Q: What is the target?

A: It is Rpo6, a subunit of DNA-directed RNA polymerase from a Candidatus Bathyarchaeota archaeon.

Q: The target sequence is MASQAIHSDEVDIRIGPPKLTKFEKARIVGARALQISMGAPILIEVPENVKDPIDIALMELEAGVLPITIRRTLPDGTYQDIPLSALIKPKGGER

The starting design, an 89-residue minibinder, is MTLDELEDIFEKFVAVLEEDAAEKNNPKLRILLEAYLRIVGPSDDDDDDPEGLRNFLIFFLADIKAAAPSDNDDDLADEVDEFLAIVRQ

The two are predicted to dock like this:
Amino acid sequence: MASQAIHSDEVDIRIGPPKLTKFEKARIVGARALQISMGAPILIEVPENVKDPIDIALMELEAGVLPITIRRTLPDGTYQDIPLSALIKPKGGER
Amino acid sequence: MTLDELEDIFEKFVAVLEEDAAEKNNPKLRILLEAYLRIVGPSDDDDDDPEGLRNFLIFFLADIKAAAPSDNDDDLADEVDEFLAIVRQ
């Protein structure tokens, strides 16, 4: 059968909206901010005046550097694992 | 369960967290709660999805339970379990 490697930068989001929801964002940022507060290495360059772990985590999220996969599950147990990068920069460039 | 019912459950749980954070010195809980309040509290910009919210609640409650490690946070863990039972119906 044919490979679909050509669609590497287009993710077909079948469950939920084509964007990161505020709840998903809050969970990701909270978990990452906690890691940062405990001394985890920061994945981006941040201005010297930015020290709040939540602000740093938000900047990492916006930069798309967090290697996270979001699992969205329907009530019947079906699910889709979606790379975070697909939700930060929506791929709906055509109509 | 409807989106409005899930949101009501979540708002009640946030109130519990704020009360617990004010009474206890739990830096992990404070960071998680602050992130929620800063991101969810002011935002009306959403594509509401009841099942997405439900899944978020399950994961968020689990994260909060894991972040409540102190010996004086056993009541929070019990409340998290109560909310999880409601959300998972």

Where do they meet?

A: The binder's second and third helices cover a mostly helical site. It includes a nonpolar stretch of the target (F23, A26, V29, G30, A33, L34, I54, L58), bordered by basic K19, K22 and R27 and acidic D52 and D55. All structures and binding changes here are a model's predictions, not experimental observations. Mutations are always in the binder, and each trial is compared with the reference, the best design so far.

Q: Trial 1 is A22E/L32M/L53W. What happens?

A: A22 has no steady target contact, L32 rests on target G30, and L53 on target F23. Predicted affinity is essentially unchanged, so the start remains the reference. M32 only grazes G30, while W53 keeps the F23 contact. Binder Y36 gains contacts as S43, N55 and F56 lose some, so the changes may cancel.

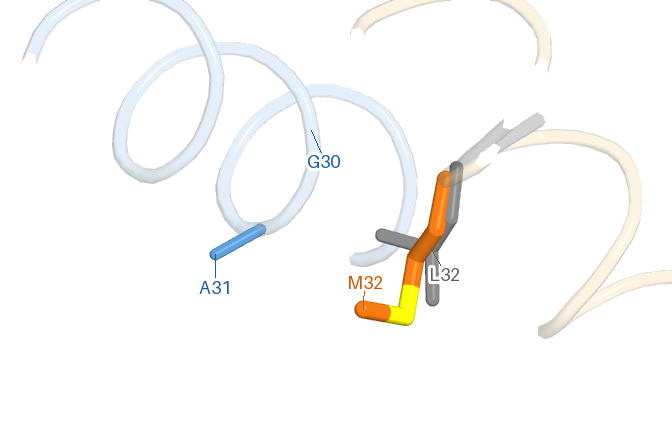
L32M beside target G30 and A31, with the old side chain gray, the new one orange and target residues blue. Dashes in these pictures mark polar contacts in a single prediction; the discussion ignores those that don't recur across predictions.

Q: And trial 2, I39L/L53W/F59L?

A: I39 sits among target K25, A26, V29 and L58, L53 meets target F23, and F59 lies against target R27. The combination is predicted to bind more tightly and becomes the reference. All three positions keep their partners, and the surrounding shifts repeat trial 1, including Y36 reaching target A26 and R27. Since W53 appears in both trials, the leucines may fit better, but no mutation is isolated.

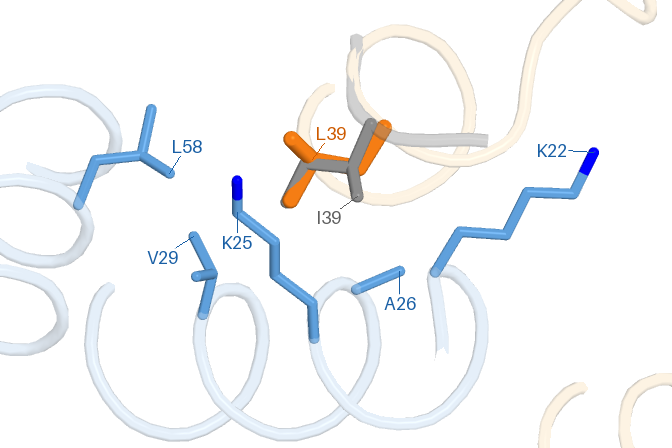
I39L with target K22, K25, A26, V29 and L58.

Q: What does E19G/A35G do in trial 3?

A: E19 lacks a steady contact, and A35 touches target I54. The pair is predicted to destabilize the complex. G35 hardly reaches I54, and binder I31 loses target L34, though E51 gains target P75. Glycine removes packing surface and tends to loosen helices, which could matter at both positions.

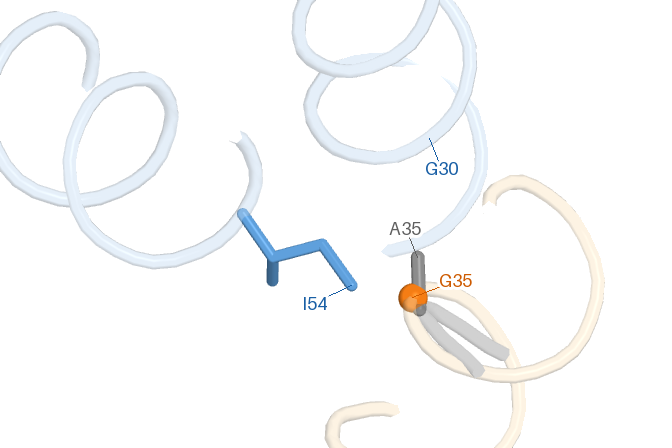
A35G with target G30 and I54.

Q: Trial 4 is L32M/V40M. How does it fare?

A: L32 contacts target G30 and L34, and V40 contacts target F23. Predicted affinity decreases. M32 keeps only L34, while M40 spreads across target K22, F23 and A26. The longer side chain may crowd a spot suited to valine, although its partner mutation could contribute.

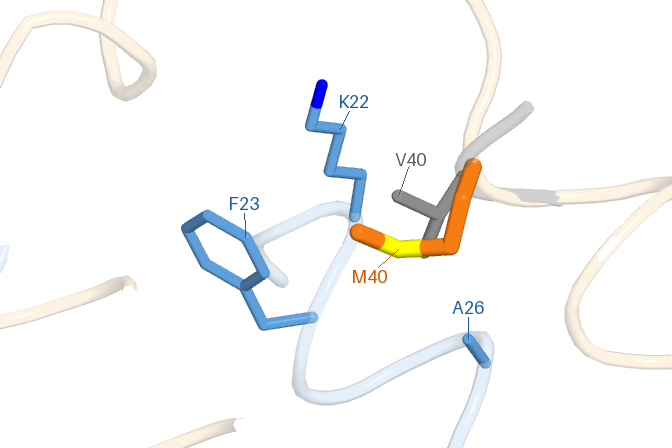
V40M with target K22, F23 and A26.

Q: What about Y36I/R38Y in trial 5?

A: Y36 lies against target A26 and R27. R38 forms salt bridges with target D52 and D55 and leans on I54. This is expected to be a much weaker binder. I36 just brushes A26, Y38 has no steady contact, and binder L39 loses target L58. Removing the positive charge that complements the aspartates is a likely cause.

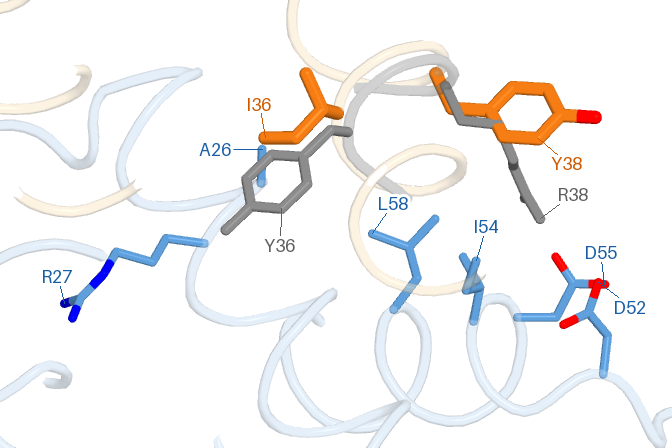
R38Y and Y36I with target A26, R27, D52, I54, D55 and L58.

Q: And K28R/Y36V in trial 6?

A: K28 rests on target L34, and Y36 on target A26 and R27. Predicted affinity increases, and this becomes the reference, carrying trial 2's mutations too. R28 keeps L34, V36 scarcely meets A26, and binder F56 regains target R27. A smaller residue at 36 may leave room for F56, though R28 could also help. Tyrosine thus seems dispensable, pointing to R38Y as the trouble in trial 5.

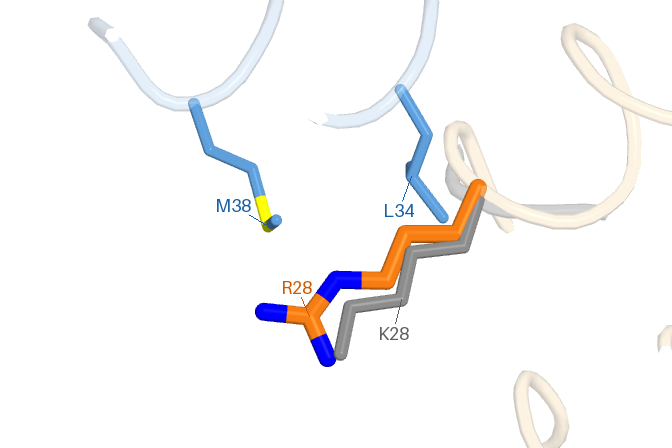
K28R with target L34 and M38.

Q: Trial 7 brings V40M/D46E. What follows?

A: V40 now makes a backbone hydrogen bond to target K22 besides touching F23, and loop residue D46 grazes target K19. The variant is predicted to bind more weakly. E46 gains a salt bridge with K19, but M40 loses the hydrogen bond while contacting K22, F23 and A26. Methionine's bulk may outweigh the new charge pair.

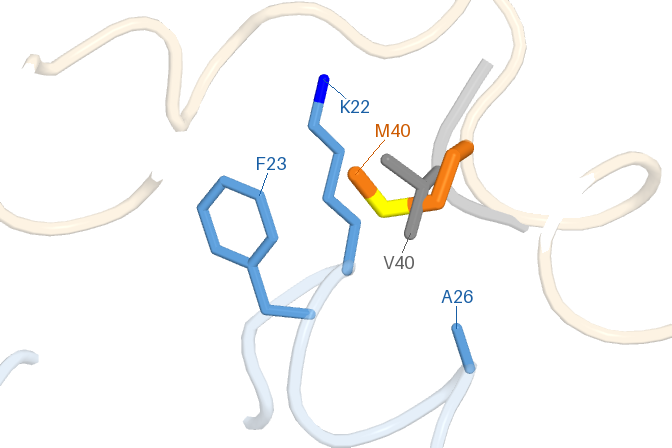
V40M with target K22, F23 and A26.

Q: How about trial 8, L32M/V40M/D44G?

A: L32 touches target G30, V40 holds target K22 and F23, and D44 forms a salt bridge with target K19. Predicted affinity decreases sharply. M32 shifts to target L34, M40 again lacks the hydrogen bond, G44 loses the bridge, and binder D47 no longer rests against K22. Loosening the acidic loop probably adds to the methionines' cost.

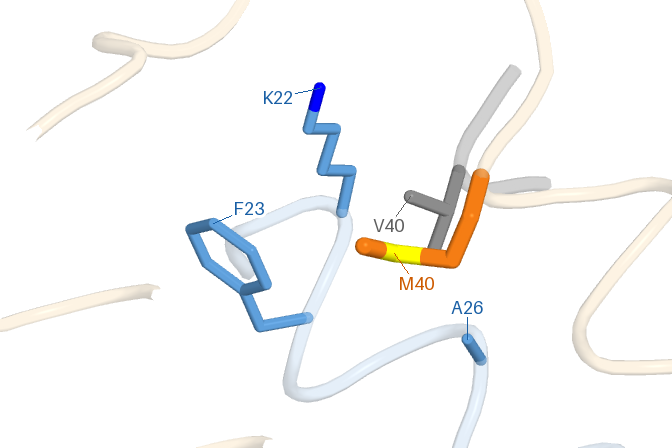
V40M with target K22, F23 and A26.

Q: What comes of I31M/G52E/L59H in trial 9?

A: I31 contacts target A33, G52 skims target F23, and L59 lies along target R27. Together they are predicted to destabilize the complex greatly. M31 extends to target L34, P53 and I54, E52 presses on F23, and H59 stays on R27, while D47 loses its packing against target K22. A carboxylate against an aromatic face may be costly, but the contacts single out no cause.

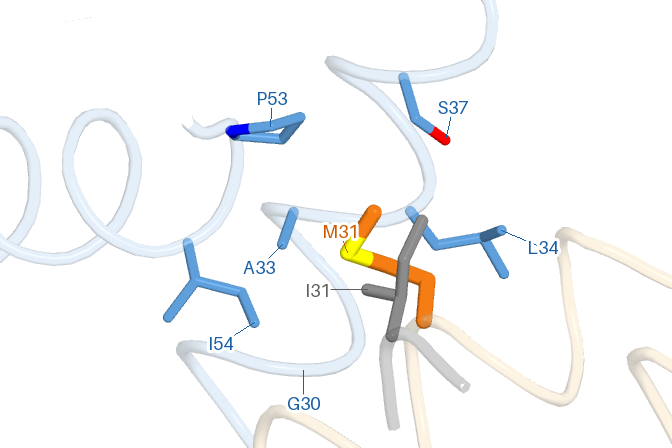
I31M with target G30, A33, L34, S37, P53 and I54.

Q: And trial 10, A35D/V40L/P42A?

A: A35 nestles against target V29 and I54, V40 holds target K22 and F23, and P42 lightly touches K22. The result is expected to be a far weaker binder. No reliable bound arrangement emerges, so new contacts are unknown. Burying aspartate against nonpolar residues is a plausible cause.

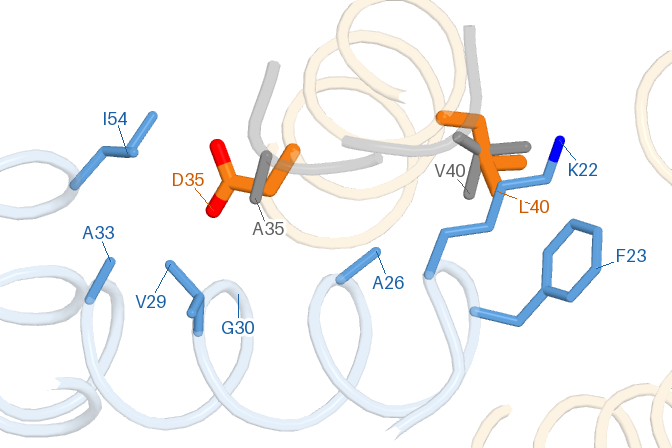
A35D and V40L with target K22, F23, A26, V29, G30, A33 and I54.

Q: What does trial 11, I9L/N26S, change?

A: Neither I9 nor N26 steadily contacts the target. Predicted affinity stays about level, and the reference stands. The replacements make no steady contact either, which probably explains the tolerance.

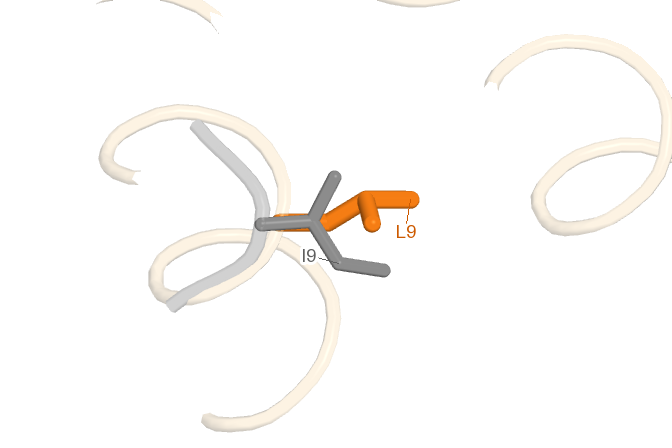
I9L, with no target residue close enough to be drawn.

Q: Trial 12 pairs A35G/V40M. What is the outcome?

A: A35 meets target V29 and I54, and V40 target K22 and F23. The design is predicted to bind much more weakly. G35 retains only a faint I54 contact, M40 loses the hydrogen bond, and binder D48 loses its salt bridge with K22. Too little side chain at 35 and too much at 40 may compound each other.

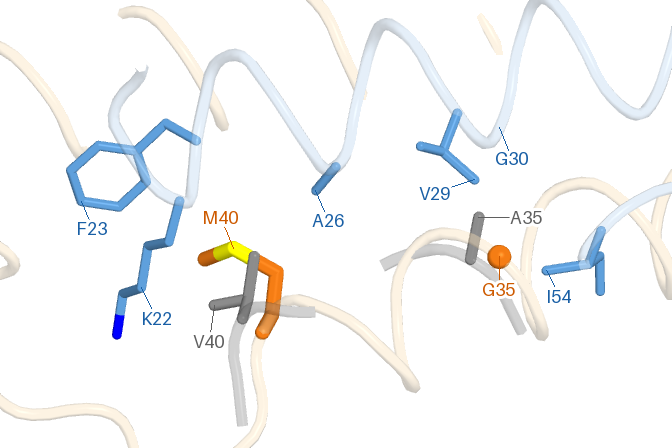
V40M and A35G with target K22, F23, A26, V29, G30 and I54.

Q: And V40M/D47G in trial 13?

A: V40 holds target K22 and F23. D47 lies against target T21 and K22, hydrogen bonding to the K22 backbone. Predicted affinity decreases. M40 behaves as before and G47 barely reaches K22, but binder D46 takes over the backbone bond, perhaps cushioning the loss.

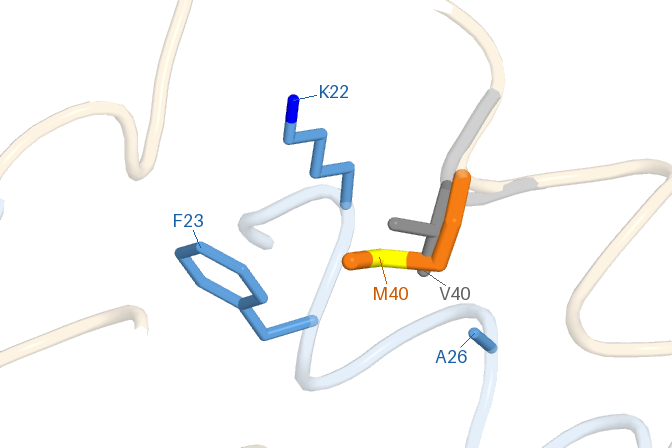
V40M with target K22, F23 and A26.

Q: How does D47Y/E51T/L59D do in trial 14?

A: D47 engages target T21 and K22, E51 grazes target P75, and L59 lies along target R27. The set is predicted to destabilize the complex severely. Y47 keeps only T21, T51 still grazes P75, and D59 gains a salt bridge with R27. That bridge may not repay losing the hold on K22 and leucine's nonpolar surface.

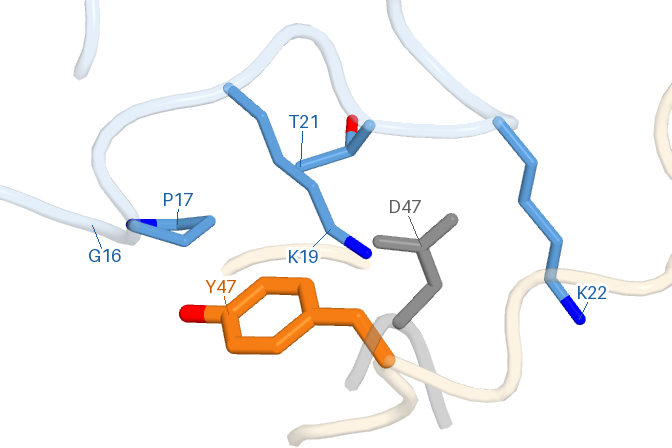
D47Y with target G16, P17, K19, T21 and K22.

Q: What about trial 15, L39E/V40D/D47S?

A: L39 sits among target K25, A26, V29 and L58, V40 meets target K22 and F23, and D47 target T21 and K22. Predicted affinity decreases steeply, and the binder cannot be placed with confidence. Charges at 39 and 40 probably clash with the nonpolar surface, despite the nearby lysines.

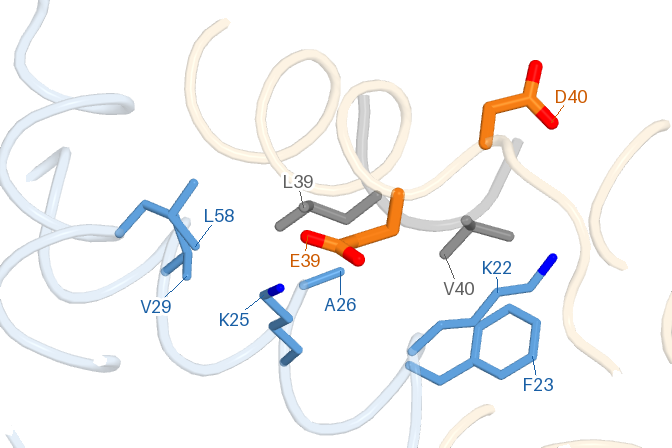
L39E and V40D with target K22, F23, K25, A26, V29 and L58.

Q: And trial 16, V40E/D47N/E51D?

A: V40 and D47 both hydrogen bond to target K22, V40 also touches target F23, and E51 skims target P75. This is expected to be a much weaker binder, with no dependable bound structure. Glutamate beside F23 and the lost charge at 47 could both contribute.

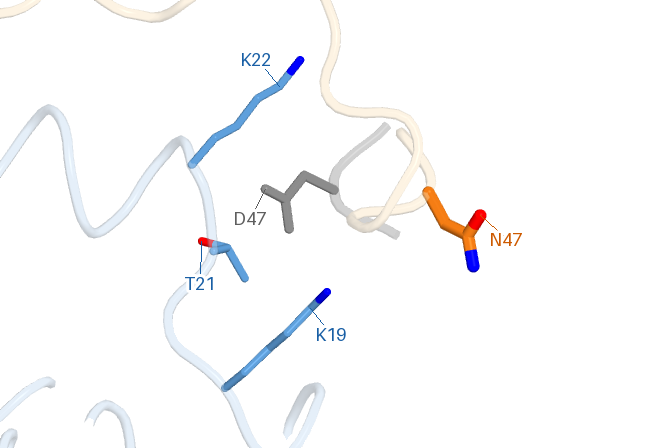
D47N with target K19, T21 and K22.

Q: Which design is best overall?

A: Trial 6's design, carrying K28R/Y36V/I39L/L53W/F59L, is predicted to bind far more tightly than the start, with a confidently modelled interface. Its sequence is MTLDELEDIFEKFVAVLEEDAAEKNNPRLRILLEAVLRLVGPSDDDDDDPEGWRNFLILFLADIKAAAPSDNDDDLADEVDEFLAIVRQ

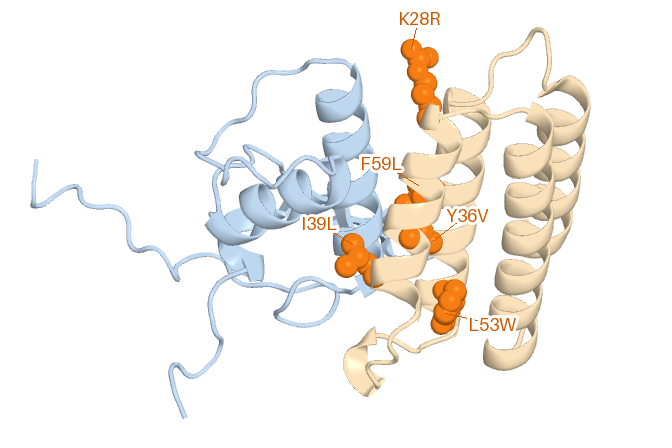
The final complex, with the target pale blue, the binder pale orange and side chains that differ from the start as orange spheres.

Q: What does this target want from a binder?

A: The predictions favor a closely fitted nonpolar center on the second helix: I31 and L32 over target A33 and G30, small A35 against V29 and I54, L39 reaching L58, and compact V40 beside F23. R28 covers target L34, and position 36 can be small. On the third helix, they favor aromatic W53 and F56 on target F23, with L59 along R27.

Around the edge, they favor complementary charges: R38 for target D52 and D55, D63 for target R27, and loop residues D44, D47 and D48 for target K19 and K22.

They disfavor glycine or aspartate at 35, charge at 39, longer or charged residues at 40, polar residues at 59, and removing R38 or the loop's contacting aspartates. These mutations all came in combinations, so individual blame is inferred, and extra contacts alone do not ensure higher predicted affinity.